Engineer: The target is a secretion system C-terminal sorting domain-containing protein from unclassified Ignavibacteria.

Target sequence: MNLTKNTDTNHLVPTEFYLCQNYPNPFNEKTIIKFCVAYKTKVKLEVFNSEGKMIKTLLDEEKEAGTYEVNWNIKNLPKGDYFYQLKAGNFISRKKLTIIK

Starting antibody Fv: VH: EVQLVESGGGLVQPGGSLRLSCAASGFTLSNYYIHWVRQAPGKGLEWVGWIDLSDGSTNYADSVKGRFTISADTSKNTAYLQMNSLRAEDTAVYYCAREPLPDERTGFWLPLLDYWGQGTLVTVSS VL: DIQMTQSPSSLSASVGDRVTITCRASQDIYSLLAWYQQKPGKAPKLLIYSASKLQSGVPSRFSGSGSGTDFTLTISSLQPEDFATYYCQQDLGNIVTFGQGTKVEIK

Backbone model:
Amino acid sequence: MNLTKNTDTNHLVPTEFYLCQNYPNPFNEKTIIKFCVAYKTKVKLEVFNSEGKMIKTLLDEEKEAGTYEVNWNIKNLPKGDYFYQLKAGNFISRKKLTIIK
Amino acid sequence: EVQLVESGGGLVQPGGSLRLSCAASGFTLSNYYIHWVRQAPGKGLEWVGWIDLSDGSTNYADSVKGRFTISADTSKNTAYLQMNSLRAEDTAVYYCAREPLPDERTGFWLPLLDYWGQGTLVTVSS
Amino acid sequence: DIQMTQSPSSLSASVGDRVTITCRASQDIYSLLAWYQQKPGKAPKLLIYSASKLQSGVPSRFSGSGSGTDFTLTISSLQPEDFATYYCQQDLGNIVTFGQGTKVEIK
């Protein structure tokens, strides 16, 4: 993940899109998904089960350039592997997360 | 019946341009990615790029980035590949293939190109 | 970019043989792998998705296995219509890559 300092606000602004591995992982109740947006665009963050069915939309909105976190509290989901996908403009990235218990 | 039909291939000189069409029938493009995949004579498959018909976003292989543009006309249910600054190494059969958007499928597959067209040959030669 | 390396590049086999083709990814792609069959002069046809799931209409003699970086396509009893070139494919993110192909020929 590459960051460039924003001279107007003295904050770091990413130069690249990036999807982080969720933490904690594996997890049983709560996890955090972090991502970077390089320029203003529509951002969608979706979760799929191991069969590819969408089970949750965690985020679906326009975002300015920046670094973001999404807190996800699961409720009544089976243990096992899931995939999460970030689509931000033409950037797509997928990672696996694992629910225990 | 789901069908994809490519057209517009032919012979072109290096540095030239060509526009390929991918006409879809039996489904509405707006619920899919459309991919372009090419195959040089006697060679393997090489991904060229995709368009997400739900929002118009595109992405390209590095080998074609800046030279090729994927677009679509949803009123004609047709996707296009505009190829500029063509080179001899762009000689190939060009396929279009579809991938269902995640919310329209029973599975999670970006590797899932479930229907392909028959291909159209592009020859770049002086 | 994620490289996909297939092995072998070609093989010769007889009808009834068990055929095994491998695909190795240069990094972890989880189970996000598909297998395609292509006959001469034809478009590729999807066989296996998510590493191990059979596409509708594909004969049960085809099976896929593996996760992470190492994947296998198996034909349990080769039939005359199975002589073709096979490709693996990954799409973990922005780009799609295919293996270089494995040609299965009649012995």
């Amino acid at each position: 993940m590459n960051l460039t300092k924003n001279t107007d606000t003295n904050h770091l602004v990413p130069t690249e899109f990036y999807l982080c591995q969720n933490y904690p992982n594996p997890f049983n109740e709560k996890t955090i998904i972090k991502f970077c947006v390089a320029y203003k665009t529509k951002v969608k963050l979706e979760v799929f089960n191991s069969e590819g069915k969408m089970i949750k939309t965690l985020l679906d909105e326009e975002k300015e350039a920046g670094t973001y976190e999404v807190n996800w509290n699961i409720k009544n989901l089976p243990k096992g592997d899931y995939f999460y996908q970030l689509k931000a403009g033409n950037f797509i990235s997928r990672k696996k997360l694992t629910i225990i218990k | 019946e789901v069908q994809l039909v490519e057209s517009g291939g032919g012979l072109v000189q290096p540095g030239g341009s060509l526009r390929l069409s991918c006409a879809a029938s039996g489904f509405t493009l707006s619920n899919y990615y459309i991919h372009w995949v090419r195959q040089a004579p006697g060679k393997g498959l090489e991904w060229v790029g995709w368009i997400d018909l739900s929002d118009g976003s595109t992405n390209y292989a590095d080998s074609v980035k800046g030279r090729f543009t994927i677009s679509a006309d949803t009123s004609k249910n047709t996707a296009y590949l505009q190829m500029n600054s063509l080179r001899a190494e762009d000689t190939a059969v060009y396929y279009c293939a579809r991938e269902p958007l995640p919310d329209e499928r029973t599975g999670f597959w970006l590797p899932l190109l479930d229907y392909w067209g028959q291909g159209t040959l592009v020859t770049v030669s002086s | 970019d994620i490289q996909m390396t297939q092995s072998p590049s070609s093989l010769s086999a007889s009808v009834g043989d068990r055929v095994t083709i491998t695909c190795r990814a240069s990094q972890d792609i989880y189970s996000l792998l598909a297998w395609y069959q292509q006959k001469p002069g034809k478009a590729p046809k999807l066989l296996i998705y998510s590493a191990s799931k059979l596409q509708s209409g594909v004969p049960s003699r085809f099976s896929g296995s593996g996760s992470g970086t190492d994947f296998t396509l198996t034909i349990s009893s080769l039939q005359p219509e199975d002589f073709a070139t096979y490709y693996c494919q990954q799409d973990l993110g922005n780009i799609v890559t295919f293996g270089q192909g494995t040609k299965v020929e009649i012995k």

Analyst: All structures and binding effects here are computed, and however plausible, none is measured.

Engineer: Numbering each chain sequentially, what does heavy E104->P in CDR-H3 do?

Analyst: Predicted binding is essentially unchanged. The glutamate has no lasting target contact, while proline rests against target M54. That extra touch brings no clear benefit, so the starting design remains the running best.

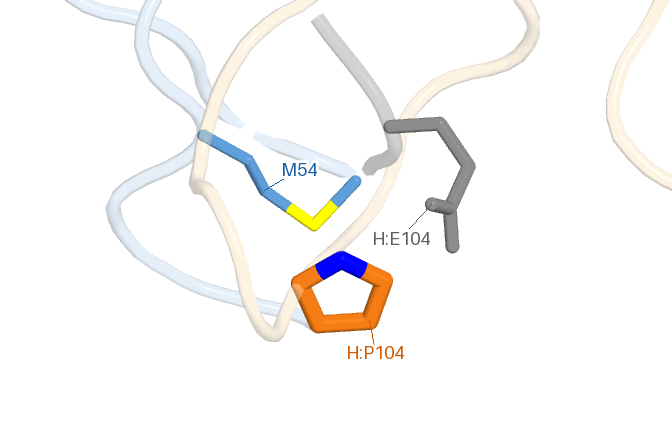
Heavy E104->P near target M54, with the old side chain gray, the new one orange and target residues blue. These views use one predicted model apiece and draw its polar contacts as dashes; the text goes by what most predictions agree on, which may be fewer bonds.

Engineer: And light L92->D, in CDR-L3?

Analyst: The mutant is far less likely to bind, by the model. Leucine's backbone hydrogen-bonds to the backbone of target R94, in a strand, but with aspartate the antibody cannot be placed reliably. Although a negative charge might seem to suit arginine, this position probably prefers a nonpolar side chain.

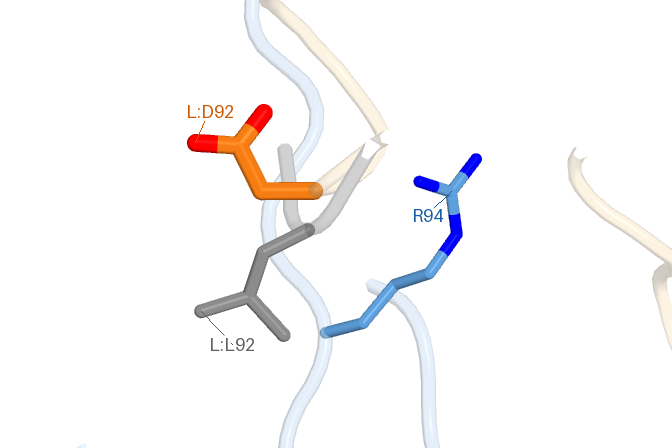
Light L92->D laid onto the earlier pose, beside target R94.

Engineer: What about heavy F108->D, in CDR-H3?

Analyst: Predicted binding is much weaker. The phenylalanine lies against G52 in a target loop, and the aspartate mutant has no dependable pose. Glycine leaves backbone exposed for a flat ring to cover, a role a small charged group probably fills poorly.

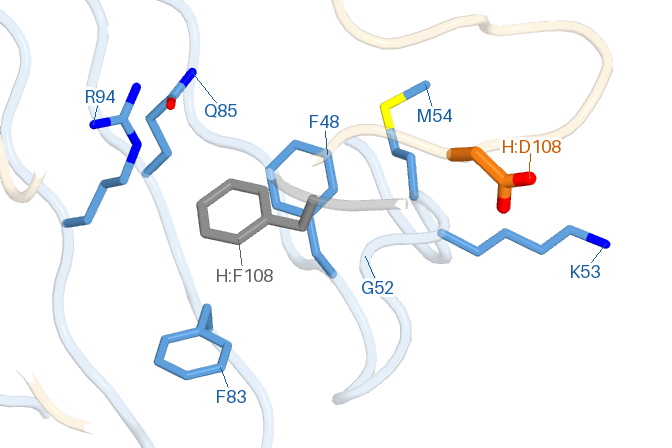
Heavy F108->D laid onto the earlier pose, with target F48, G52, K53, M54, F83 and R94 among the residues drawn.

Engineer: Suppose heavy I34->M in CDR-H1 comes with heavy L101->G, E104->S and R105->D in CDR-H3.

Analyst: Together they make predicted binding far weaker, with no convincing pose. None of the original residues holds the target steadily, so lost contacts don't explain it. Loop shape or charge may matter, but no single substitution can be blamed.

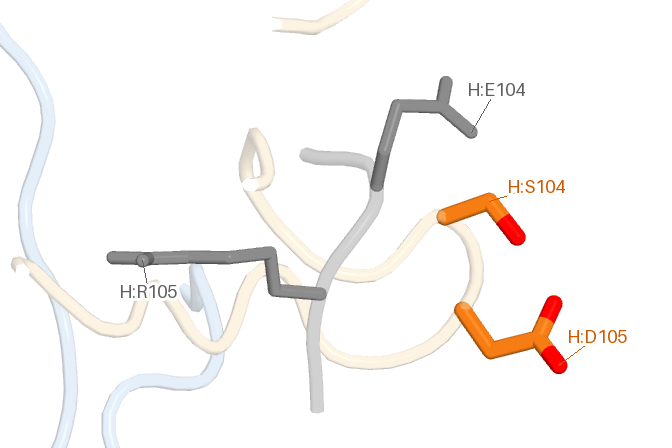
Heavy E104->S and R105->D laid onto the earlier pose, with no target residue close enough to draw.

Engineer: How does heavy G107->L fare?

Analyst: By the model, it is less likely to bind. This CDR-H3 glycine only grazes target G52, and the leucine mutant's placement is uncertain. The loop may need glycine's flexibility or small size here.

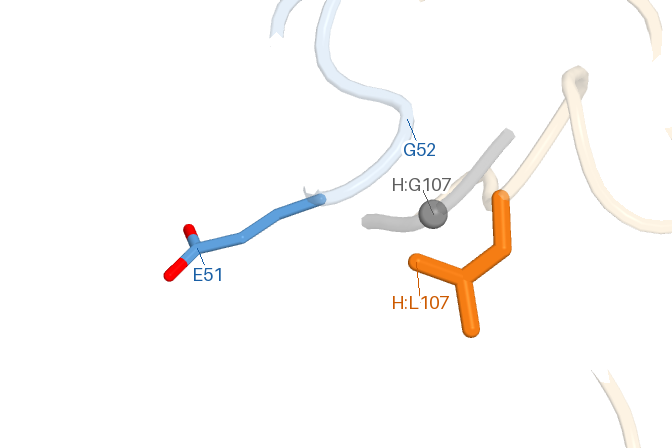
Heavy G107->L near target E51 and G52.

Engineer: What happens with light Y30->P, in CDR-L1?

Analyst: Predicted binding weakens sharply, and no trustworthy pose emerges. Tyrosine spreads across target F83, K95 and K96, a patch offering an aromatic ring and long lysine stems. Proline likely cannot span it, and also constrains the loop's backbone.

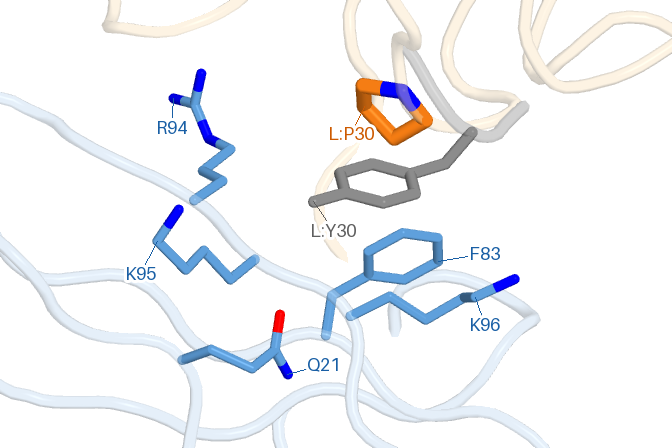
Light Y30->P laid onto the earlier pose, with target Q21, F83, R94, K95 and K96.

Engineer: And light D91->Q, in CDR-L3?

Analyst: Predicted binding is stronger, making this the running best. Aspartate has both a salt bridge and a backbone hydrogen bond with target R94, and glutamine keeps only the hydrogen bond. Meanwhile light N94 gains a hydrogen bond to the backbone of target N90. The neutral amide may let the loop settle better, and the salt bridge appears dispensable.

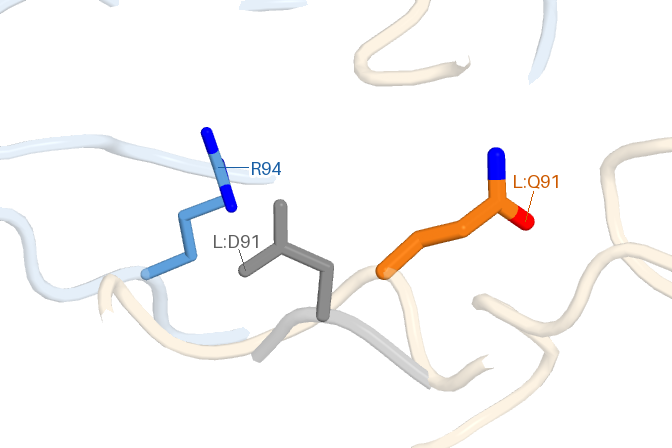
Light D91->Q beside target R94.

Engineer: With light Q91 in place, what does light L92->F do?

Analyst: It is more likely to bind, by the model, and becomes the running best. Leucine leans on target R94, whereas phenylalanine also reaches target F83 and K96 and makes a backbone hydrogen bond to R94. Light D28 now engages target K96, and light Y30 meets target S50.

The broader coverage plausibly outweighs the losses: heavy Y33 leaves target I92, while heavy W50 and light N94 let go of target N90.

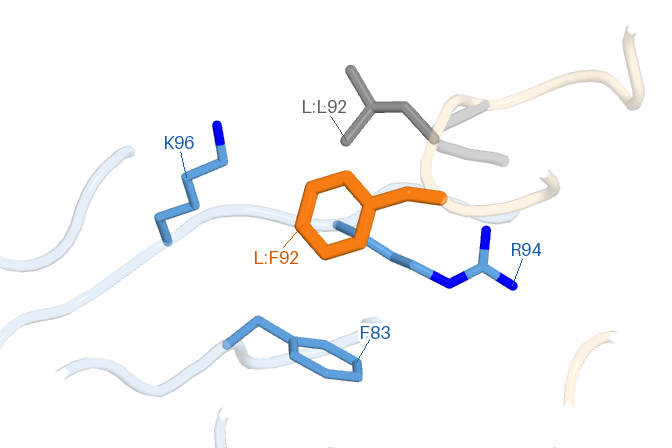
Light L92->F with target F83, R94 and K96.

Engineer: What about heavy W109->Y, in CDR-H3?

Analyst: That mutant has much weaker predicted binding. Tryptophan contacts target F48, F83 and R94 and pairs backbones with target G52, while tyrosine only brushes target G52 and K53. Light D28 loses target K96, heavy S57 moves from target N90 to G89, and heavy Y33 picks up target K87. In this setting, the smaller ring seems unable to seat itself. Tryptophan stays.

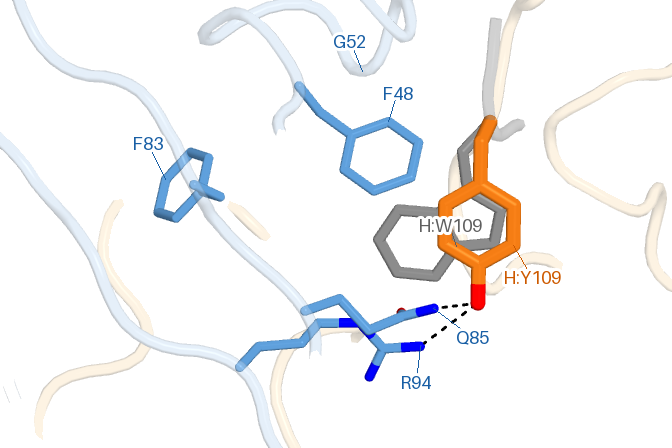
Heavy W109->Y with target F48, G52, F83, Q85 and R94.

Engineer: Now take heavy F108->Y and W109->Y together with light F92->L and G93->K.

Analyst: The combination gives stronger predicted binding, and all of it carries into the running best. The pose shifts. Heavy Y108 covers target G52 and K53, as phenylalanine did. Heavy Y109 gives up target F83 but retains F48 and the G52 backbone pairing, and hydrogen-bonds to R94, which suits its polar hydroxyl.

Light L92 drops target F83 and K96 but pairs backbones with R94. Light K93 merely skims target I92, S93 and R94, without glycine's backbone bond to R94. Heavy Y33 and W50 recover target I92 and N90 respectively, while light D28 loses target K96. The merit of heavy Y109 apparently depends on its neighbours, and no substitution earns the credit alone.

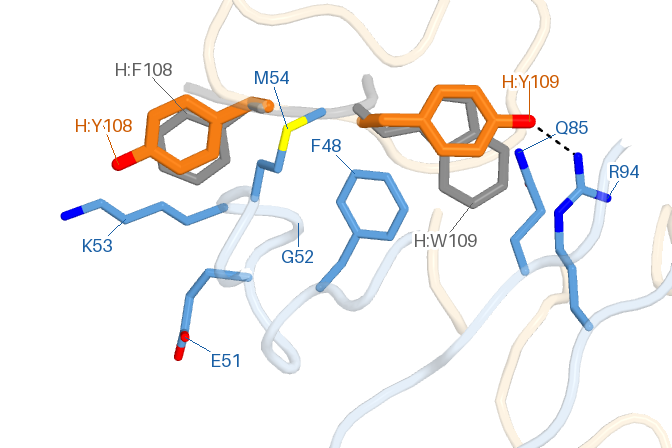
Heavy W109->Y and F108->Y with target F48, E51, G52, K53, M54, Q85 and R94.

Engineer: From there, what about heavy D103->L and L110->Y with light S50->K and L92->V?

Analyst: By the model, binding becomes far less likely, with no reliable pose. Beforehand, heavy L110 sits against target E51 and G52, and light L92 holds target R94. Heavy D103 and light S50 only graze target M54 and S50 respectively. A bulkier tyrosine or a shorter, branched valine could disturb the fit, but the effects cannot be separated.

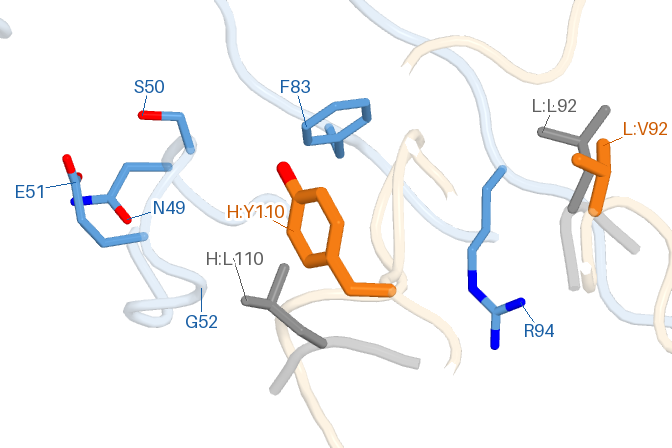
Light L92->V and heavy L110->Y laid onto the earlier pose, with target N49, S50, E51, G52, F83 and R94.

Engineer: And light K93->I alone?

Analyst: Predicted binding is far weaker. Isoleucine replaces lysine's glancing contacts with packing against target I92. Heavy N59 reaches target N90, and light K53 forms a salt bridge with target E51, but heavy P111 loses target R94. These contacts don't readily explain so large a decline. Possibly a side chain branched near the backbone suits this loop less than lysine or glycine.

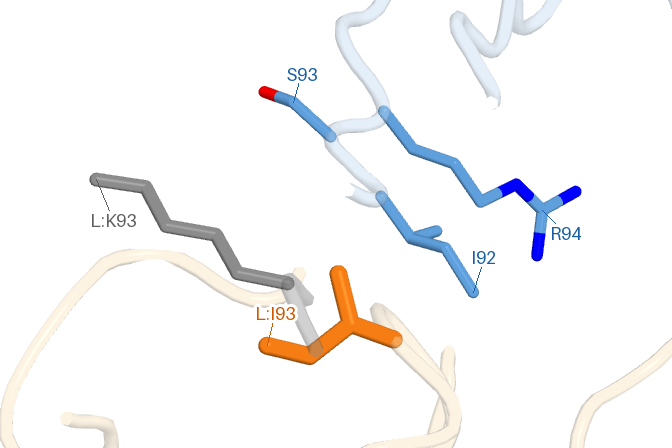
Light K93->I with target I92, S93 and R94.

Engineer: What does light L92->F do in the current running best?

Analyst: Here it makes predicted binding much weaker. Phenylalanine keeps target R94 and adds F83, but this time misses K96. Heavy Y109 trades target F48 for E51, heavy L110 trades target G52 for F48, and heavy Y33 loses target I92. The ring that helped earlier seems to unsettle this version of CDR-H3, so leucine stays.

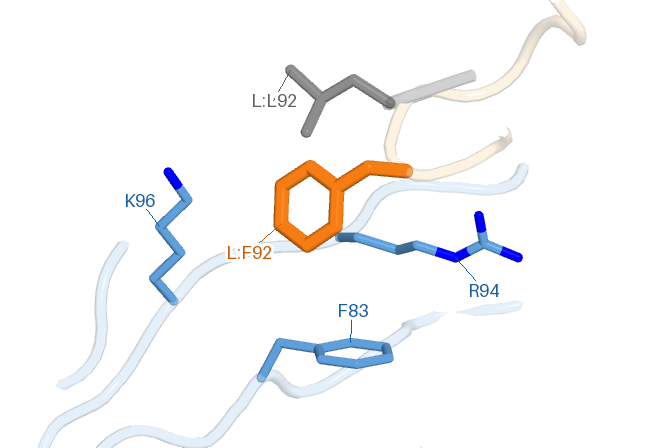
Light L92->F with target F83, R94 and K96.

Engineer: How about heavy W50->Q, P102->G and G107->Y with light K93->I?

Analyst: This mutant is much less likely to bind, by the model, and has no settled pose. In the running best, heavy W50 in CDR-H2 covers target N90 and I92, heavy P102 meets target F48, and heavy G107 pairs backbones with target M54. Light K93 is only lightly engaged. Losing nonpolar surface and altering loop flexibility could both hurt, and light K93->I is already unfavorable alone, so the blame cannot be divided.

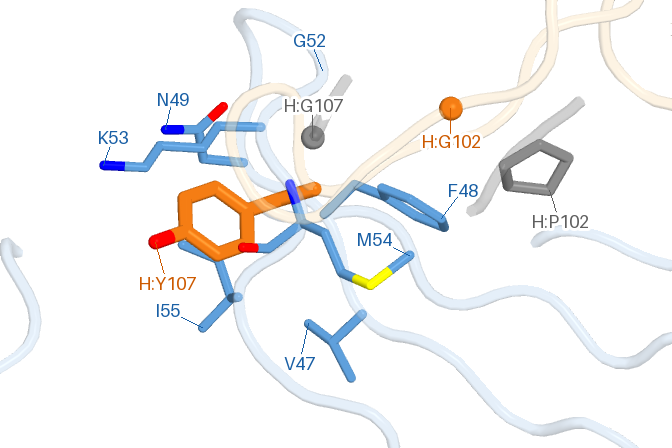
Heavy G107->Y and P102->G laid onto the earlier pose, with target F48, G52, K53 and M54 among the residues drawn.

Engineer: And heavy S57->N, in CDR-H2?

Analyst: Predicted binding stays about level. Serine hydrogen-bonds to target K87, while asparagine instead nestles against target G89. Either small polar residue seems acceptable, perhaps because heavy D52 and D55 also serve that lysine. The running best keeps serine.

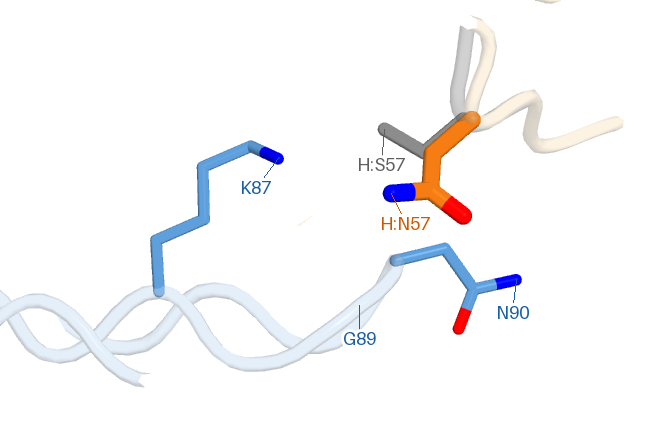
Heavy S57->N with target K87, G89 and N90.

Engineer: Which design is best overall?

Analyst: The one carrying heavy F108->Y and W109->Y with light D91->Q and G93->K, its light L92 restored. Predicted binding is far stronger than at the start, though the modelled interface is only moderately certain.

Final sequence: VH: EVQLVESGGGLVQPGGSLRLSCAASGFTLSNYYIHWVRQAPGKGLEWVGWIDLSDGSTNYADSVKGRFTISADTSKNTAYLQMNSLRAEDTAVYYCAREPLPDERTGYYLPLLDYWGQGTLVTVSS VL: DIQMTQSPSSLSASVGDRVTITCRASQDIYSLLAWYQQKPGKAPKLLIYSASKLQSGVPSRFSGSGSGTDFTLTISSLQPEDFATYYCQQQLKNIVTFGQGTKVEIK

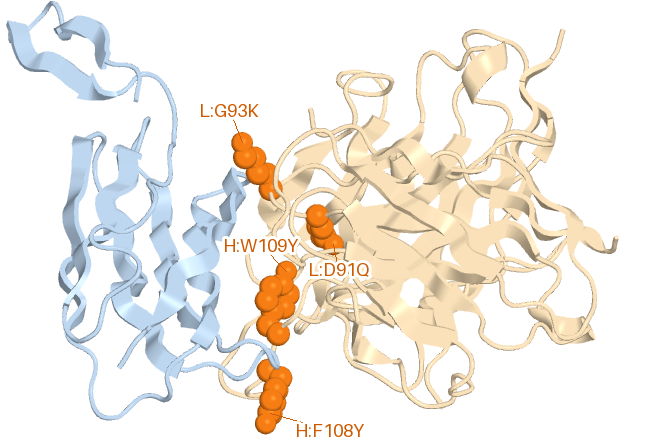
The final complex, with the target pale blue, the binder pale orange and side chains that differ from the start as orange spheres.

Engineer: What does this target want from a binder?

Analyst: The predictions favor backbone hydrogen bonds along target I92 and R94, supplied by light Q91, L92 and N94. Neutral glutamine is preferred to aspartate at light 91, and light 92 favors a nonpolar side chain sized to its surroundings. Light Y30 provides a broad ring across target F83, K95 and K96.

Around target F48 and G52 to M54, they favor aromatic rings at heavy 108 and 109, flanked by glycine at 107 and leucine at 110. Heavy D52 and D55 offer negative charge to target K87, and heavy Y33 and W50 cover target I92, though these positions are not tested individually.

The predictions argue against aspartate at light 92 or heavy 108, proline at light 30, isoleucine at light 93 and bulk at heavy 107. They also caution against choosing heavy 109 and light 92 independently, since the preferred residue at each changes with its neighbours.